A surface that mixes nonpolar side chains with hydroxyl groups and charges of both signs poses a problem of balance: a binder has to cover the nonpolar parts without leaving polar groups cut off from both water and a partner. The site here, on a Uma2 family endonuclease from Nocardioides, is of this kind, and the binder is a 73-residue minibinder. All structures are modelled, so every effect on binding is a prediction and not a measurement.

Target sequence: METIYPTRFERRPMSRAEFDRLPEKVRAEYVDGVALMSPPARGDHNGVGLEIAIALRQAFPEAIVRYDRGVDLPTGSLRVPDVAVQVVRDDDVWSPNLPVLVVEILSRWTRAEDLYRKTDDYRLSGIAHYWIVDRTARTLTVLINAGDRWEIGLSLTDDEPTGAVAVTDLGSIELDLSALLA

Starting binder: SRKEAFLKSQIEIYLRHPGPEALMKFLEKKMKDEEGKKMVRGVLKKVLEEANTTEDEREFVKEVIEMINELLQ

Structure prediction before any mutation:
Amino acid sequence: METIYPTRFERRPMSRAEFDRLPEKVRAEYVDGVALMSPPARGDHNGVGLEIAIALRQAFPEAIVRYDRGVDLPTGSLRVPDVAVQVVRDDDVWSPNLPVLVVEILSRWTRAEDLYRKTDDYRLSGIAHYWIVDRTARTLTVLINAGDRWEIGLSLTDDEPTGAVAVTDLGSIELDLSALLA
Amino acid sequence: SRKEAFLKSQIEIYLRHPGPEALMKFLEKKMKDEEGKKMVRGVLKKVLEEANTTEDEREFVKEVIEMINELLQ
């Protein structure tokens, strides 16, 4: 009996109509006719995501902070950043409203996609901030969109665990890597 | 090791953002002794094996590995 629930990261060609019929519990992204499917996140991954979402919500109380937020990008991709900060509210499964900031927390399953493929997707879409959290390396890297490239706006490590960064006209946020990874 | 994981993560980010010049400056700090040079070389080889880089990025990484080989002679 064939299952539609992946036990590992998988790439499955399918039509958009087939993709839309996947069960809501299936975590999947859609890029150029291919569903990118992964198993559920581990508990530590979810915990870091929660801490970051809390920090963002506290720093930017008028923004809309969402966990596991489906976004319909102008590049044509359907992506699900771990955390998204938006300034326009909607309840669509695939939000048409571009986030100001997205966060990806690296996992063994999605590492290459996050580091190599999503970076272009998010940059070309015009997302201002792309935050990458690596729990194994214990880093948080803030990438700021410069149009033709991402620039590093902040790099937190165990040796330099605190810093601050401005997020567009939303204001500044102070970050403490030790608190976020605790 | 944790040192290798950290090094690999930084290489993967810096190689594309902001790019080769920043990566070289970072790597120079990590290659002060023979052990550091060997560790950087090993991690760079792993990055090549994973085949997630562009051709230009691959050529740059290969050049750095060759430079390290010469420094270790």

Each round is compared with the baseline, the best design so far. Target residues are labelled as such; all others are the binder's.

## Round 1: positions 9 and 12

S9->Y + E12->I puts two larger or less polar side chains on helix 1. The starting design has no reliable pose, so the old residues have no assignable contacts. The pair is predicted to be tolerated, with no real gain, and is not kept. The variant's placement is uncertain too.

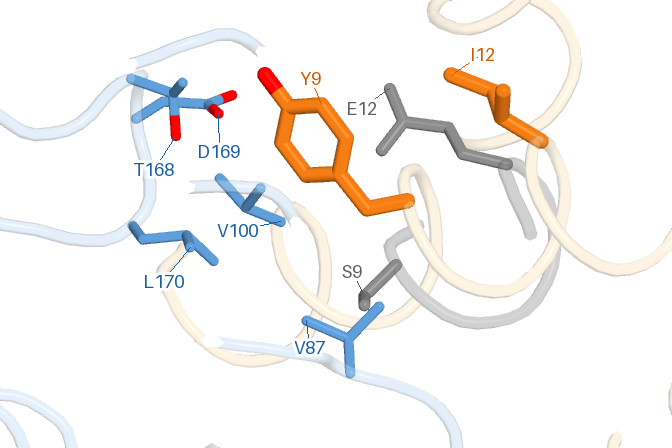
S9->Y + E12->I, with the old binder laid onto the new pose, showing old side chains in gray, new ones in orange and target V87, V100 and L170 in blue. The close-ups each come from a single predicted structure, whose polar contacts are dashed; the text goes by what most predictions agree on, which may be fewer bonds.

## Round 2: positions 13 and 52

I13->L + N52->E moves a side-chain branch in helix 1 and adds a negative charge to a loop, again at positions without known partners. Together they are predicted to be damaging, and the baseline stands. No dependable pose is available to explain why.

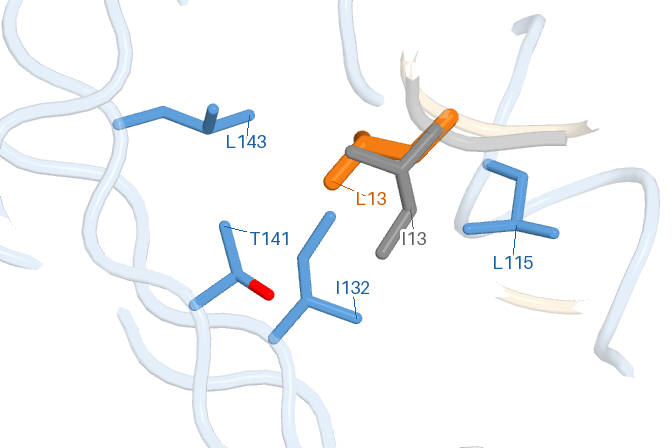
I13->L beside target L115, I132, T141 and L143.

## Round 3: positions 12 and 14

E12->Q + Y14->F removes a charge and a hydroxyl from helix 1, whose contacts remain undefined. The predicted effect is damaging, so both are dropped. This variant cannot be placed with confidence either, leaving the cause open.

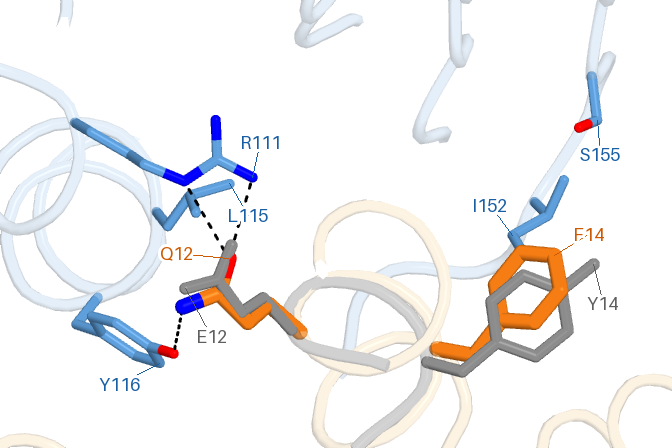
E12->Q + Y14->F near target R111, Y116, I152 and S155.

## Round 4: positions 9 and 52

S9->I + N52->E replaces two small polar residues, neither with an established contact. The combination is predicted to be advantageous and becomes the baseline.

The binder now has a defined pose. I9 rests against target L115 and D134, while E52 only grazes target R11 and A112. A nonpolar anchor at position 9 plausibly helps seat the helix, although the two substitutions are not tested separately.

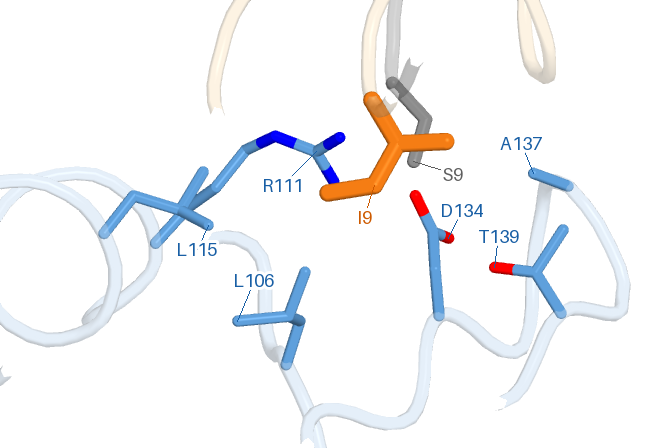
S9->I among target L106, L115, D134 and T139.

## Round 5: positions 5 and 50

A5->L + E50->Y enlarges a helix 1 alanine that sits against target T136 and A137, and replaces a loop glutamate that skims target R111 and A112. This is predicted to be severely damaging, and neither is retained. The pose becomes uncertain. Leucine may be too bulky so close to the target loop, but the tyrosine's share is unknown.

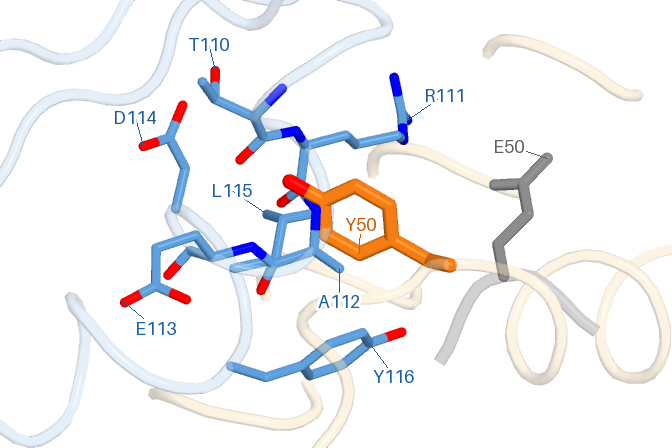
E50->Y near target R111, A112 and Y116, with the variant laid onto the earlier design's pose.

## Round 6: positions 9 and 17

I9->R + H17->L alters the contact with target L115 and D134, along with a loop histidine lying against target T119 and W150. The pair is rejected as strongly damaging in the prediction. No reliable pose survives. Burying a long, charged arginine could be costly, and leucine may be a poor stand-in for histidine's flat, polar ring.

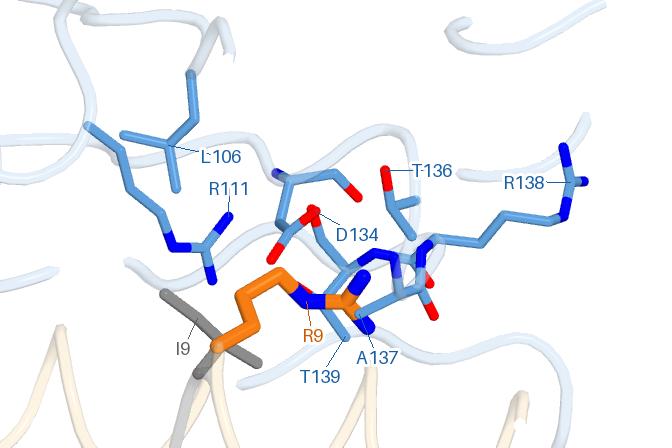
I9->R near target L106, R111 and D134, with the variant laid onto the earlier design's pose.

## Round 7: position 2

R2->K keeps the positive charge at the start of helix 1. R2 forms a salt bridge with target D158 and touches target A137 and R138, despite the latter's like charge. The substitution is predicted to be damaging, so arginine stays. The lysine variant has no well-defined placement. Charge alone seems insufficient, perhaps because arginine's broad guanidinium group offers packing and hydrogen bonds that lysine cannot match.

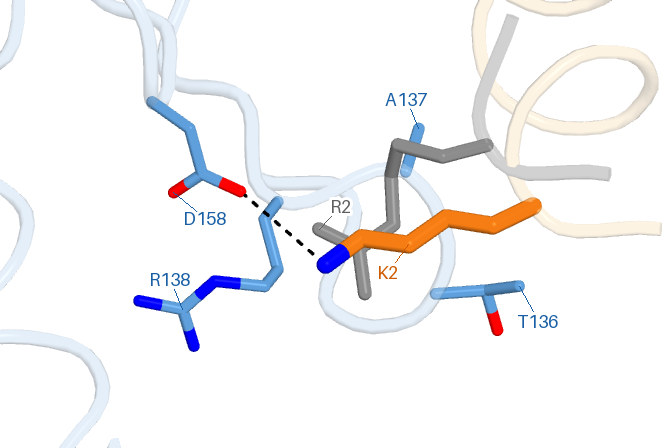
R2->K beside target A137, R138 and D158.

## Round 8: positions 6 and 50

F6->A + E50->Y takes an aromatic ring off helix 1 and puts one on the loop. F6 presses on target T139 and T157, whereas E50 scarcely reaches target R111 and A112. Predicted to be highly advantageous, the pair enters the baseline.

A6 lightly brushes target A137, T139 and T157, and Y50 lies against target Y116. Elsewhere, K3 gains a salt bridge to target D159, Q10 a hydrogen bond to target S155, and I9 a contact with target T139. Packing is lost between A5 and target T136, I9 and target D134, and E12 and target R111. Removing bulk may let the helix settle while tyrosine supplies a second foothold, but neither substitution can be credited alone.

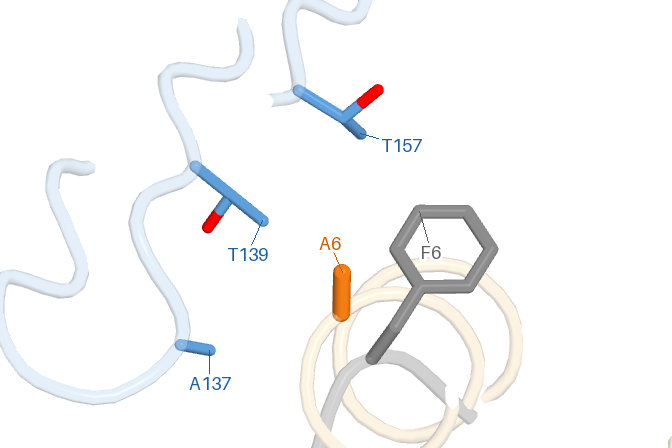
F6->A facing target A137, T139 and T157.

## Round 9: positions 9 and 12

I9->D + E12->A changes the isoleucine now nestled among target L106, L115 and T139, and the glutamate salt-bridged to target R111. The result is predicted to be severely damaging, and the baseline holds. The model no longer settles on a pose. Aspartate would bring charge into a partly nonpolar spot near acidic target D134, and alanine cannot make the salt bridge; either could contribute.

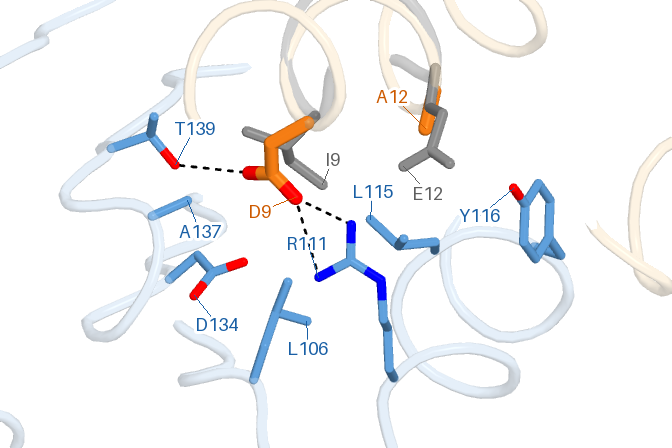
I9->D + E12->A among target L106, R111, L115 and D134.

## Round 10: position 3

K3->R exchanges the lysine paired with target D159 for another basic residue. It is predicted to be tolerated but brings no clear benefit, so K3 remains. Arginine makes the same salt bridge, suggesting that charge matters more than shape here, in contrast to position 2.

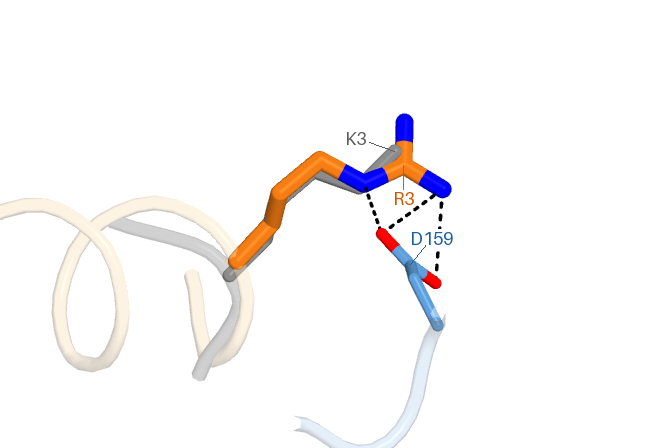
K3->R next to target D159.

## Round 11: positions 10 and 50

Q10->I + Y50->E replaces the hydrogen-bond partner of target S155 and the ring against target Y116. The prediction is a strongly damaging effect, and both are discarded.

I10 touches target I152, E50 finds no lasting partner, and the binder shifts. E12 now packs against and hydrogen-bonds to target Y116, and R2 adds packing with target D158. However, K3 loses its salt bridge and I9 leaves target L115 and T139. The original residues probably help hold the binder in register, and the new contacts do not appear to compensate.

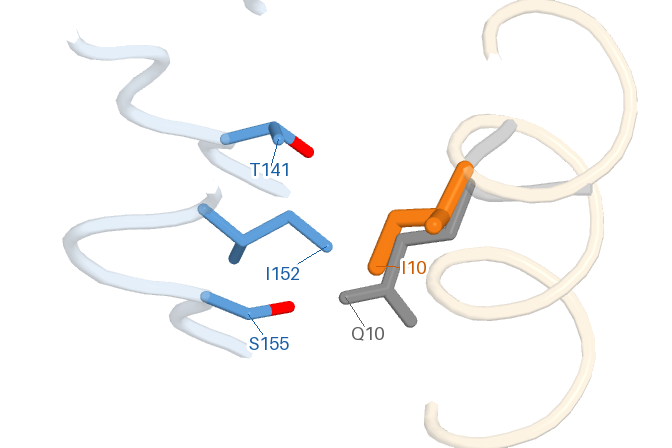
Q10->I near target T141, I152 and S155, with the old binder laid onto the new pose.

## Round 12: positions 2 and 17

R2->M + H17->L makes two polar positions nonpolar. R2 lies along target R138 and pairs with target D158; H17 contacts target T119 and W150, hydrogen-bonding to the threonine. This too is predicted to be severely damaging and is not adopted. Confidence in the pose is lost. Any relief from repulsion by target R138 is apparently outweighed, possibly by the missing salt bridge and hydrogen bond.

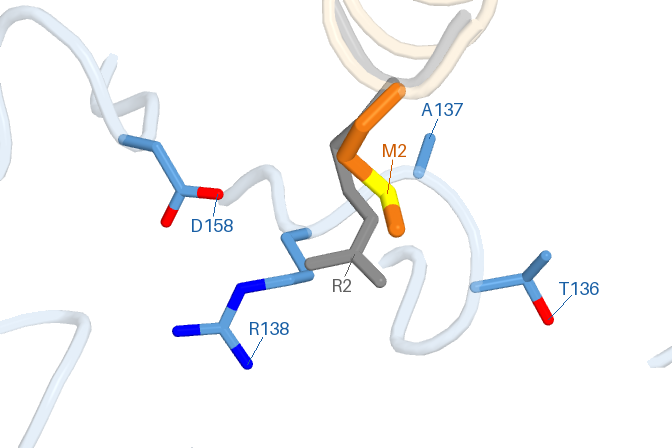
R2->M beside target A137, R138 and D158.

## Round 13: position 13

I13->L, this time alone, reshapes a side chain that meets target L115, I132 and T141. Leucine is predicted to be advantageous and is carried forward.

L13 keeps only the contact with target T141, but I9 regains target D134 and H17 reaches target L143. The benefit may come from a better fit for these neighbours, or from leucine's greater preference for helices. The same substitution is part of the damaging pair in round 2, so its value probably depends on the surrounding sequence.

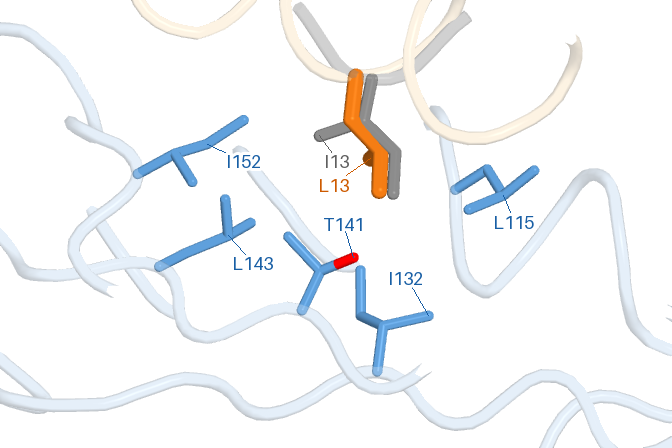
I13->L among target L115, I132, T141 and L143.

## Round 14: positions 9 and 18

I9->V + P18->A shortens the side chain against target D134 and T139 and replaces a loop proline resting on target R149. The combination is predicted to be damaging, leaving the baseline unchanged.

V9 retains only target T139. A18 touches target I152 and makes a backbone hydrogen bond to target R149, while H17 gains hydrogen bonds to the backbone of target L115 and W150. Reduced packing at position 9 or a more flexible loop may cost more than these bonds return.

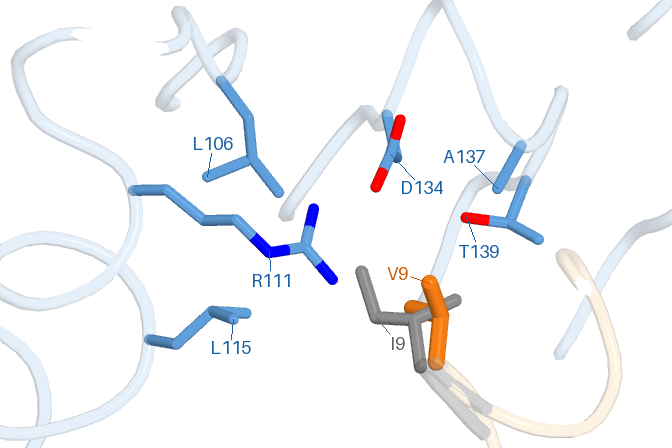
I9->V among target L106, L115, D134 and T139.

## Round 15: position 52

E52->W replaces a loop glutamate that contacts target A112 and Y116 and forms a salt bridge with target R117. Tryptophan is predicted to be tolerated, about level with the baseline, which keeps E52. W52 covers the same two residues without the salt bridge, so its larger surface may offset the lost charge pairing.

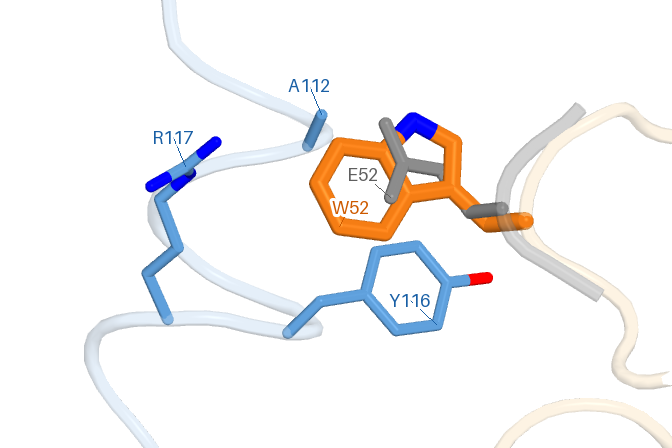
E52->W beside target A112, Y116 and R117.

## Round 16: positions 9 and 18

I9->H + P18->Q introduces polar side chains where I9 meets target D134 and T139 and P18 meets target R149. The pair is predicted to be strongly damaging and is set aside.

H9 touches and hydrogen-bonds to target T139. Q18 bonds to the backbone of target W150 and lies against target E151 and I152, but R2 loses its salt bridge to target D158. As in round 14, new hydrogen bonds seem unable to make up for a disturbed fit.

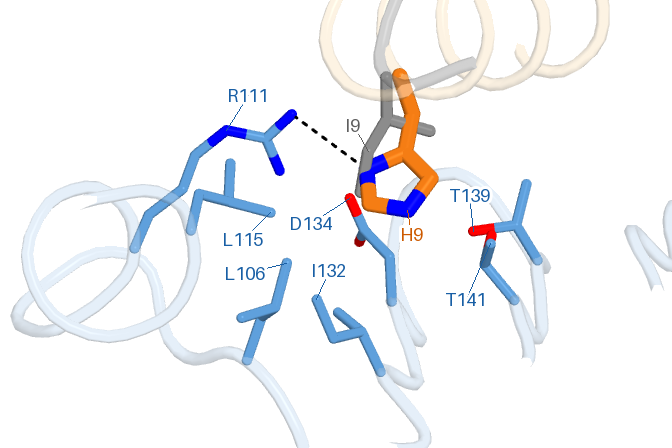
I9->H among target L106, L115, D134 and T139.

## The resulting design

The best design overall is the round 13 baseline, carrying F6->A + S9->I + I13->L + E50->Y + N52->E. It is predicted to be far better than the start, with a confidently modelled interface.

Final binder: SRKEAALKIQIELYLRHPGPEALMKFLEKKMKDEEGKKMVRGVLKKVLEYAETTEDEREFVKEVIEMINELLQ

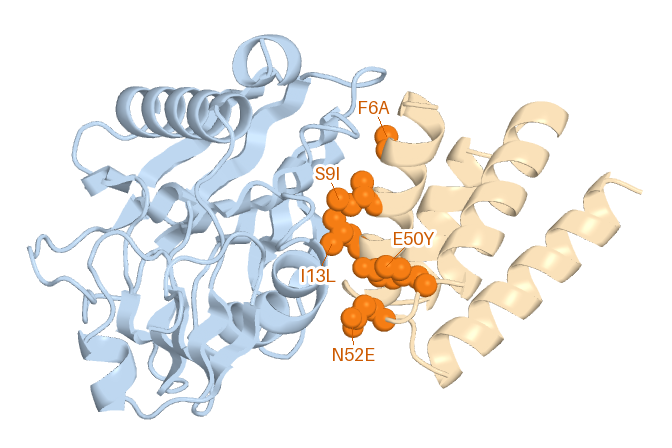
The whole final complex, with the target in pale blue, the binder in pale orange and side chains that differ from the start as orange spheres.

## What this target wants

The predictions favor an interface carried by helix 1, with isoleucine at position 9 against target D134 and T139, leucine at 13 against target T141, and small residues at 5 and 6 facing target A137 and T157. Every variant that replaces I9 fares worse, although each also carries a second substitution, and the case for small residues likewise rests on pairs.

Around this centre, the favored design matches polar groups: arginine at 2 with target D158, either lysine or arginine at 3 with target D159, glutamine at 10 with target S155, and glutamate at 12 with target R111. In the loops, it keeps H17 against target T119, L143 and W150, P18 against target R149, and tyrosine at 50 against target Y116. Position 52 accepts glutamate or tryptophan.

The predictions argue against bulk at 5 and 6, against charged, polar or shorter side chains at 9, against lysine at 2, and against trading the polar partners at 2, 10 and 17 for nonpolar ones.